The starting design is a 66-residue helical minibinder set against Escherichia coli [ribosomal protein bS18]-alanine N-acetyltransferase, where it lies across several strands and their neighbouring loops.

Target: MNTISSLETTDLPAAYHIEQRAHAFPWSEKTFASNQGERYLNFQLTQNGKMAAFAITQVVLDEATLFNIAVDPDYQRQGLGRALLEHLIDELEKRGVATLWLEVRASNAAAIALYESLGFNEATIRRNYYPTTDGREDAIIMALPISM

Starting design: SERERIKRRYDFMMEEVKNEKIREEVEKLYNEYMRTGSEEAALKFRIFFVDVLKWLAGLIEGLLDN

This is the structural model for those sequences.
């Protein structure tokens, strides 16, 4: 049974464990802890009572930015990332948020396809934005119009 | 209106940001939008707003080091 709920301070150790497992270049623990609070709309997804995914979103004025999303490797390929994003988009719409922004590695074809399927459009490209093992790669900045 | 939304972002950044070089870039992009009213200038301003928010959140260190 999949359940989506707010990510609370007590949930941070479990979320950070996922962060370290899911991302080759994870946030520092300090950065992770500081991206919580009133300006944020952060969610977790639990499957059978165990955290499987989280999303970190900042909302300022009528703009939201998805800063981070991760699905634990053991839970991937089950549509959990899509479910979490659909929940986020619904909540942003209810709050009258106009646009959801994100940045994605140009090489991440699966994530880009997912975002396009949700209605995101490419806004611009940032050359050599993300680190890789041997160098850097481009970021694609995408935007989803939600409401007026 | 888009103009009102841009003004609110401008005000937010000028209140929150103390770094003089970043404040100068905000002014430059805002004035470009005010002078032209173009979709391109509005988009540049909105993307820079997101960059400033990421910088304030500790996600980027060298905002104007490009």
């Amino acid at each position: 049974m999949n359940t989506i709920s707010s990510l609370e301070t007590t949930d941070l150790p479990a979320a950070y464990h996922i962060e370290q497992r899911a991302h080759a270049f994870p946030w520092s623990e300090k950065t992770f802890a500081s991206n919580q609070g009133e300006r944020y709309l952060n969610f977790q997804l639990t499957q059978n009572g165990k955290m499987a995914a989280f999303a970190i979103t900042q909302v300022v004025l009528d703009e939201a930015t998805l800063f981070n999303i991760a699905v634990d490797p053991d839970y991937q390929r089950q549509g959990l990332g899509r479910a979490l994003l659909e929940h986020l988009i619904d909540e942003l719409e209810k709050r009258g948020v106009a646009t959801l922004w994100l940045e994605v590695r140009a090489s991440n074809a699966a994530a880009i396809a997912l975002y396009e399927s949700l209605g995101f459009n490419e806004a611009t490209i940032r050359r050599n934005y993300y680190p890789t093992t041997d160098g850097r790669e481009d970021a694609i900045i995408m935007a989803l119009p939600i409401s007026m | 209106s888009e103009r009102e939304r841009i003004k609110r972002r401008y005000d937010f950044m000028m209140e929150e940001v103390k770094n003089e070089k970043i404040r100068e870039e905000v002014e430059k992009l805002y004035n470009e939008y005010m002078r032209t009213g173009s979709e391109e200038a509005a988009l540049k301003f909105r993307i820079f707003f997101v960059d400033v928010l990421k910088w304030l959140a500790g996600l980027i260190e060298g905002l104007l080091d490009n």

The structures and binding effects described here may be plausible, but all are computed, not measured.

The binder's first helix meets the target's R39 and its V60 to E63 stretch. The third helix rests on target V60, T65, F67 and W101, with salt bridges to E63, E103 and R126. Just beyond it, the binder's L59 reaches target W27 and F67. Each round modifies the template, meaning the best design so far.

The first round makes A57→V, and the design ranks lower. Near the end of the third helix, alanine packs against target F67 and hydrogen-bonds through its backbone to target N35. Valine keeps the packing but loses the bond, perhaps because its branched side chain prevents a close approach.

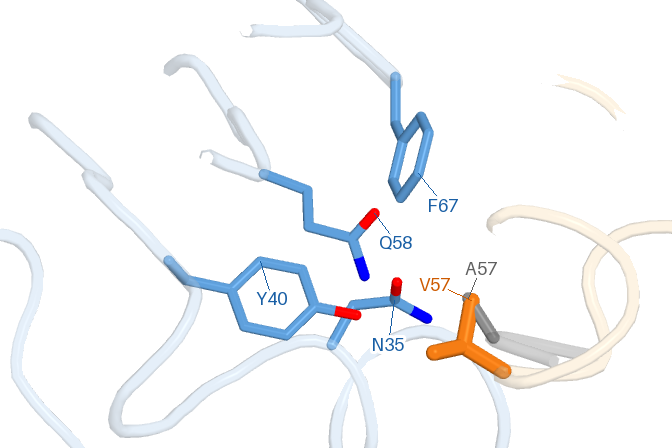
A57→V beside target N35, Y40, Q58 and F67, with the old side chain gray, the new one orange and target residues blue. Only one of the repeated predictions is pictured each time, with dashes for its possible hydrogen bonds; the discussion ignores those that don't recur across predictions.

With L59→Y, predicted affinity falls sharply. Leucine sits against the rings of target W27 and F67. Tyrosine still touches W27 but trades the F67 packing for a hydrogen bond to that residue's backbone, and the binder's A57 lets go of target N35. The new bond appears to be poor compensation.

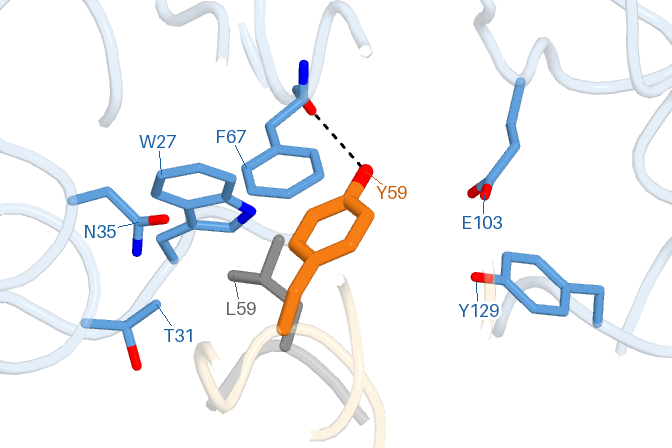
L59→Y among target W27, N35, F67 and Y129.

R9→L, in the first helix, is predicted to bind better. Leucine gives up arginine's salt bridges to target D62 and E63 but keeps the packing on L61 and E63, while the binder's L43 gains contact with target W101. Exposed salt bridges often contribute little, so a compact nonpolar group may serve this spot better. This design becomes the template.

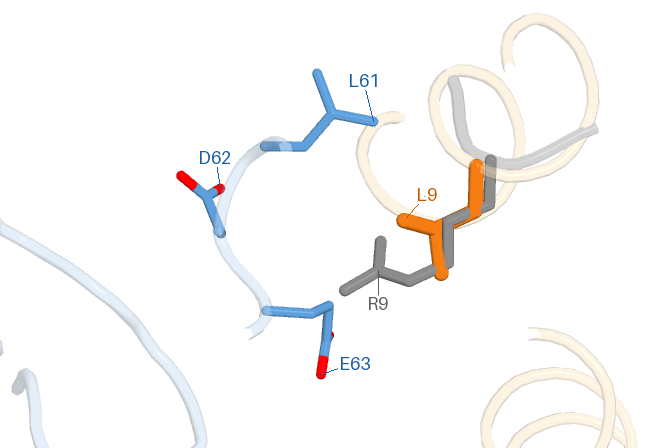
R9→L next to target L61, D62 and E63.

L59→Y, repeated on the new template, is predicted to be very damaging. Tyrosine retains only target W27, and the binder's A57 loses both N35 and F67. The larger side chain seems to unseat its neighbour.

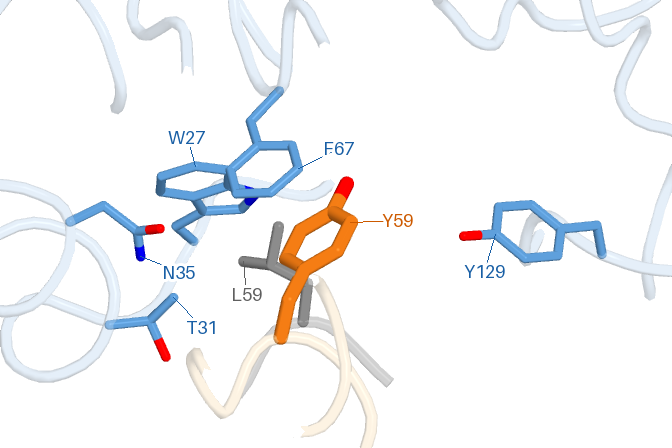
L59→Y with target W27, T31, N35 and F67.

Together, L9→W, E16→D and A57→F rank far lower. Tryptophan preserves the packing and adds a hydrogen bond to target D62, but the shorter aspartate drops the salt bridge to target R39. Phenylalanine lies against target R39 and Q58 instead of N35 and F67. Either loss could matter, and their shares cannot be separated.

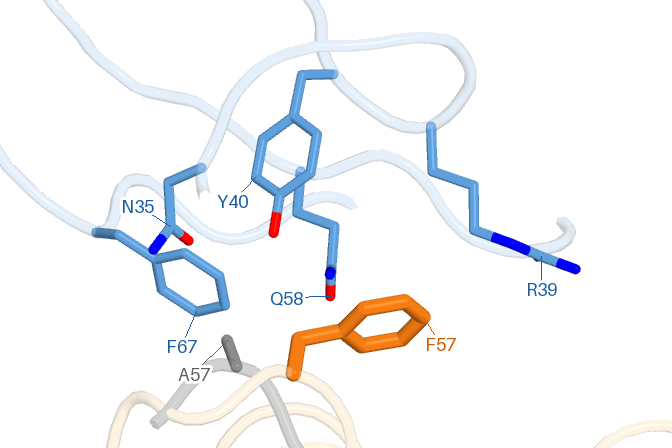
A57→F near target N35, R39, Q58 and F67.

The next round combines K18→S, R46→K and I60→R, and predicted affinity rises. Loop position 18 has no steady target contact either way. Lysine 46 stays on target W101 but lacks arginine's salt bridge to E63 and hydrogen bond to T99. Position 60, which only grazed target Y129, now puts a positive charge near target R126. These contacts do not explain the gain, and all three substitutions pass into the template with none singled out.

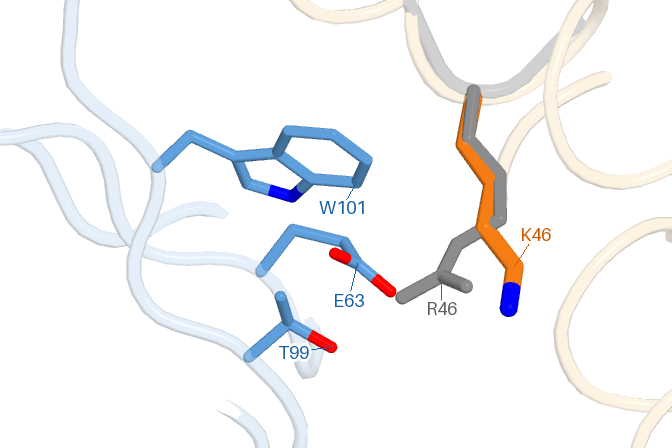
R46→K beside target E63, T99 and W101.

M34→E is predicted to be tolerated, with no clear change in rank. Neither side chain at this second-helix position engages the target, and the template keeps methionine.

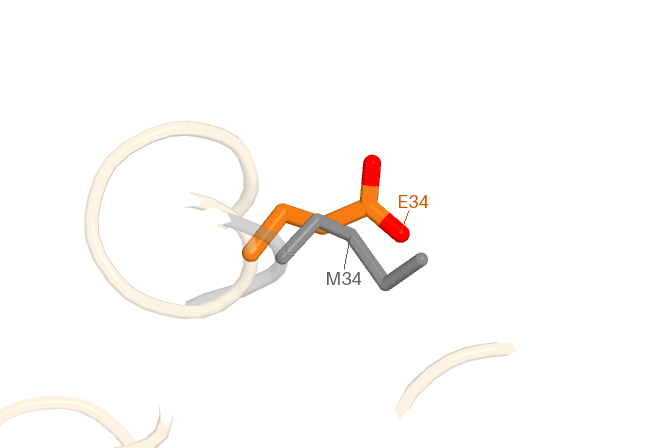
M34→E, with no target residue near enough to draw.

The combination of L9→E, V50→F and L59→F is predicted to destabilize the complex greatly. Glutamate replaces leucine's packing with a negative charge beside target E63. At position 50 the ring keeps target W101 but not T65, and at 59 it exchanges target F67 for T31. The binder shifts, making some new polar contacts while its R5 leaves target D62 and its L43 and I47 leave W101. Repulsion and excess bulk may both contribute.

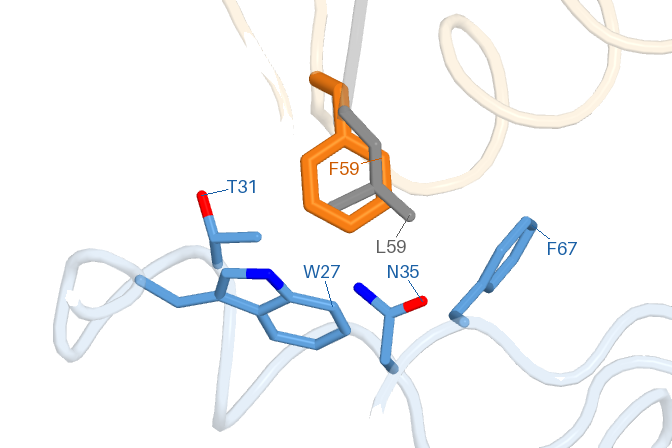
L59→F with target W27, T31, N35 and F67.

D51→E leaves predicted affinity about level. The longer acid keeps the salt bridge to target R126, packs against that residue and no longer sits close to the like charge of target E103. The binder's R60 gains target Y129 while its V50 loses T65, so the changes may offset one another. Aspartate stays.

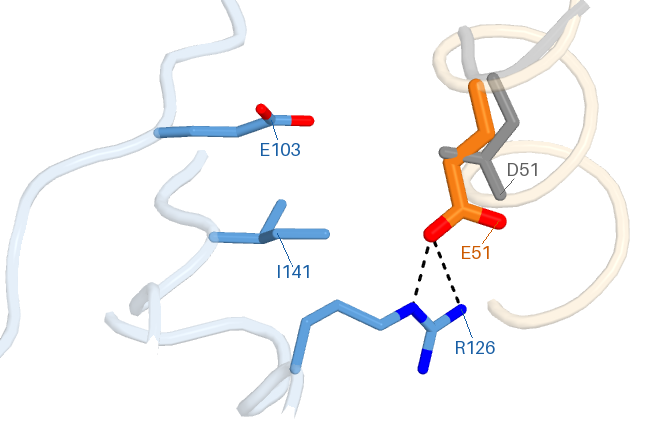
D51→E near target E103, R126 and I141.

A design carrying L43→I, V50→A and R60→L is predicted to bind much worse. Isoleucine loses target W101, and alanine also leaves W101 and scarcely reaches T65. Leucine 60 packs on target Y129, but the template's salt bridge from binder R8 to target D62 disappears. Thinner packing in the middle of the interface is a plausible cause.

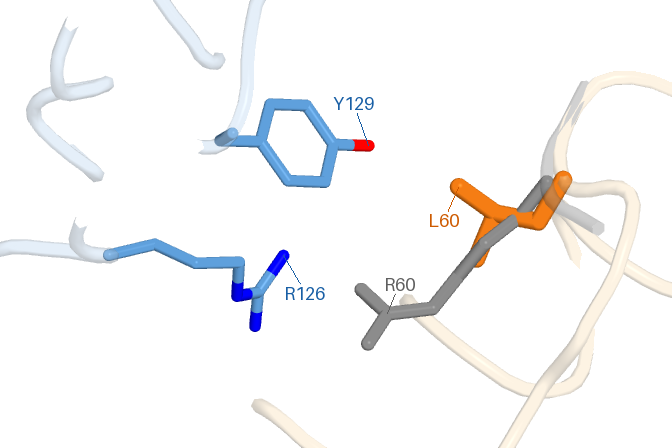
R60→L beside target R126 and Y129.

L43→M, F49→R and A57→G bring a steep fall in predicted affinity. Methionine holds on to target W101. Arginine gains a salt bridge to target E63 and a hydrogen bond to T65, but abandons the V60 that phenylalanine covered. Glycine keeps the backbone bond to target N35, yet has no side chain to offer F67. The binder shifts, and the lost nonpolar contacts may outweigh the polar gains.

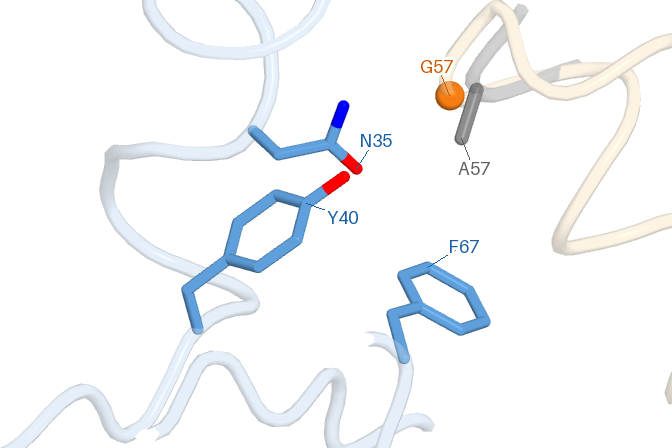
A57→G with target N35, Y40 and F67.

With R8→S, V50→I and L59→F, the design ranks far lower. Serine cannot bridge to target D62, and isoleucine keeps target W101 but loses T65. Phenylalanine touches target W27, T31 and F67, so retaining both aromatic partners is not enough to carry this combination.

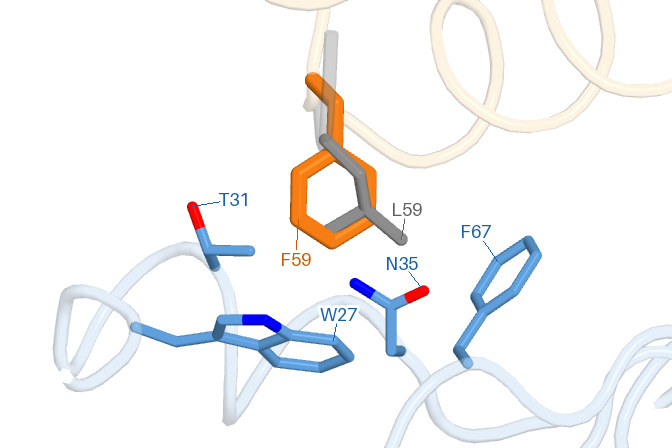
L59→F among target W27, T31, N35 and F67.

L9→I, A57→T and R60→K are jointly predicted to bind worse. Isoleucine keeps target L61 but not E63, lysine finds no steady partner, and the binder shifts. Threonine only brushes target N35, Y40, Q58 and F67, losing alanine's backbone bond. It is branched like valine and may fit poorly for the same reason.

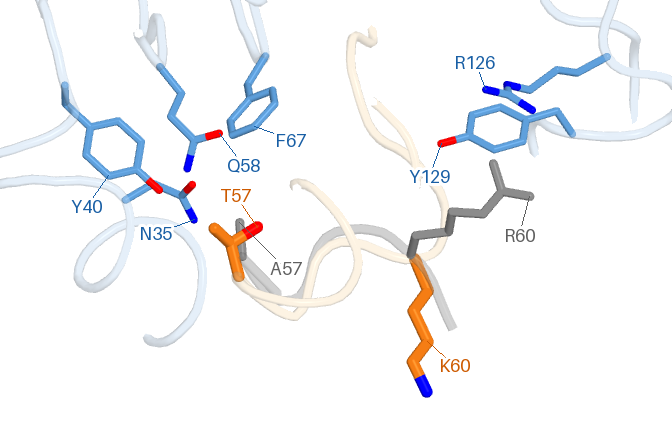
A57→T and R60→K with target N35, F67, R126 and Y129.

The set V50→T, L59→F and R60→Y is predicted to be strongly destabilizing. Threonine keeps only target W101. Phenylalanine spreads over target W27, T31, N35 and F67, while the binder's A57 loses its bond to N35, as it did beside tyrosine 59. Tyrosine 60 both packs and hydrogen-bonds with target Y129, but these extra contacts do not rescue the design.

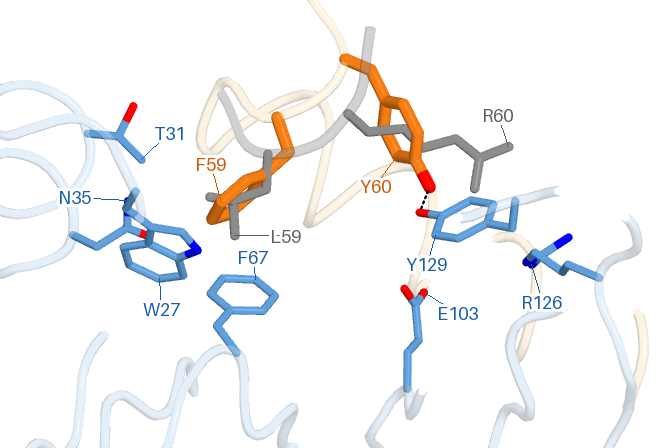
L59→F and R60→Y with target W27, N35, F67 and Y129.

L64→F ranks about the same as the template. Neither residue, out in the binder's tail, has a steady target contact. The binder's R60 picks up target Y129 without evident benefit, and leucine is retained.

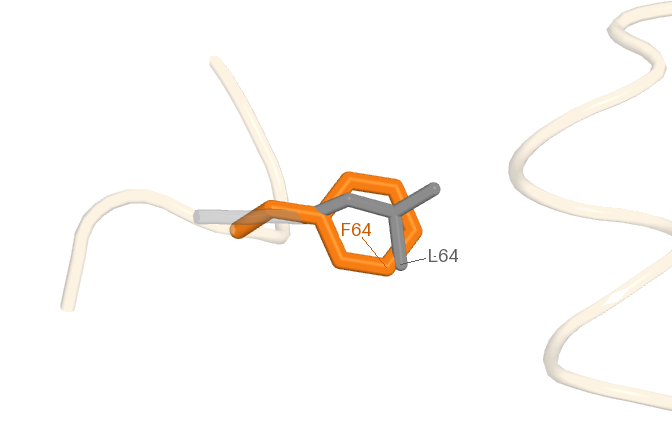
L64→F, with no target residue within drawing range.

On its own, L43→I is predicted to be tolerated, with essentially no change. Contact with target W101 is lost, so that touch seems dispensable. This suggests that the earlier fall with L43→I, V50→A and R60→L owes more to the other two substitutions. The template is unchanged.

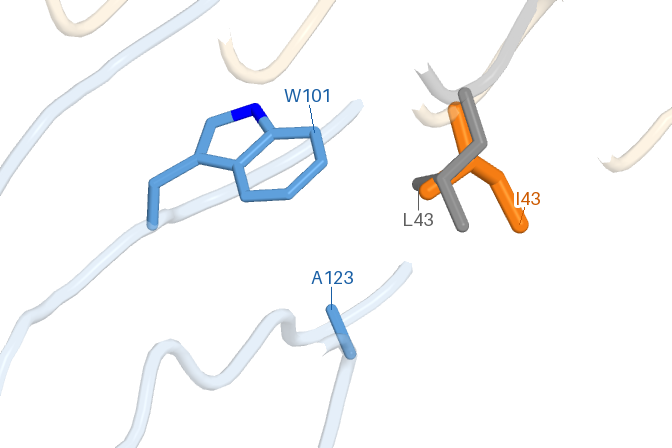
L43→I near target W101 and A123.

R5→K, L9→Q and R60→I rank lower as a group. Lysine preserves the salt bridge to target D62, and isoleucine packs on target Y129. Glutamine hydrogen-bonds to target E63 but gives up leucine's packing, and the binder's L43 and V50 lose target W101 and T65 respectively. The result is consistent with a nonpolar preference at position 9, without isolating it.

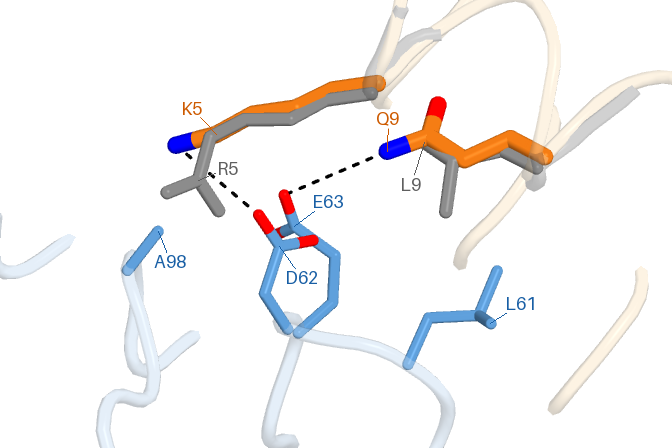
R5→K and L9→Q beside target L61, D62, E63 and A98.

The best design overall carries R9→L, K18→S, R46→K and I60→R. It ranks far higher than the start, and its interface is modelled with confidence.

Final design: SERERIKRLYDFMMEEVSNEKIREEVEKLYNEYMRTGSEEAALKFKIFFVDVLKWLAGLREGLLDN

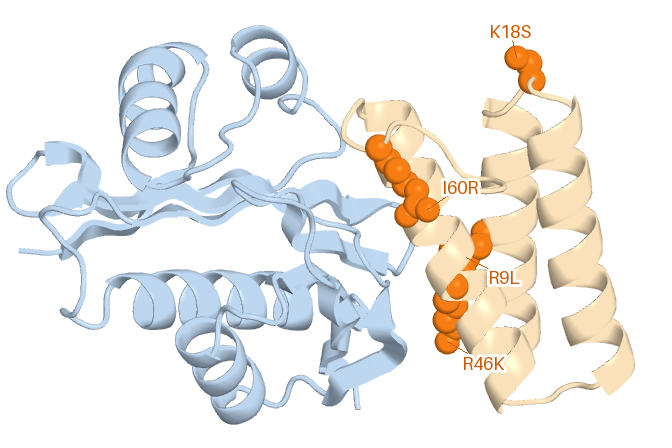
The final complex, with the target pale blue, the binder pale orange and the side chains that differ from the start as orange spheres.

The predictions favor a close-fitting, largely nonpolar core. The clearest preferences are for leucine at binder position 9 against target L61 and E63, alanine at 57 against N35 and F67, and leucine at 59 against W27 and F67. The binder's F12, F49 and L53 cover target V60, while its I47 and V50 rest on W101. Keeping F49 and V50 looks prudent, though they were only changed in combinations.

Around this core, the favored design pairs binder R5 and R8 with target D62, binder E16 with target R39, binder K54 with target E103, and either acid at binder position 51 with target R126. K46 and R60 are best kept with S18, as the group in which they arrived, while positions 34, 43 and 64 tolerate the single changes tried. The predictions argue against branching or bulk at 57, aromatic rings at 59, and giving up snug packing merely to add a hydrogen bond or salt bridge.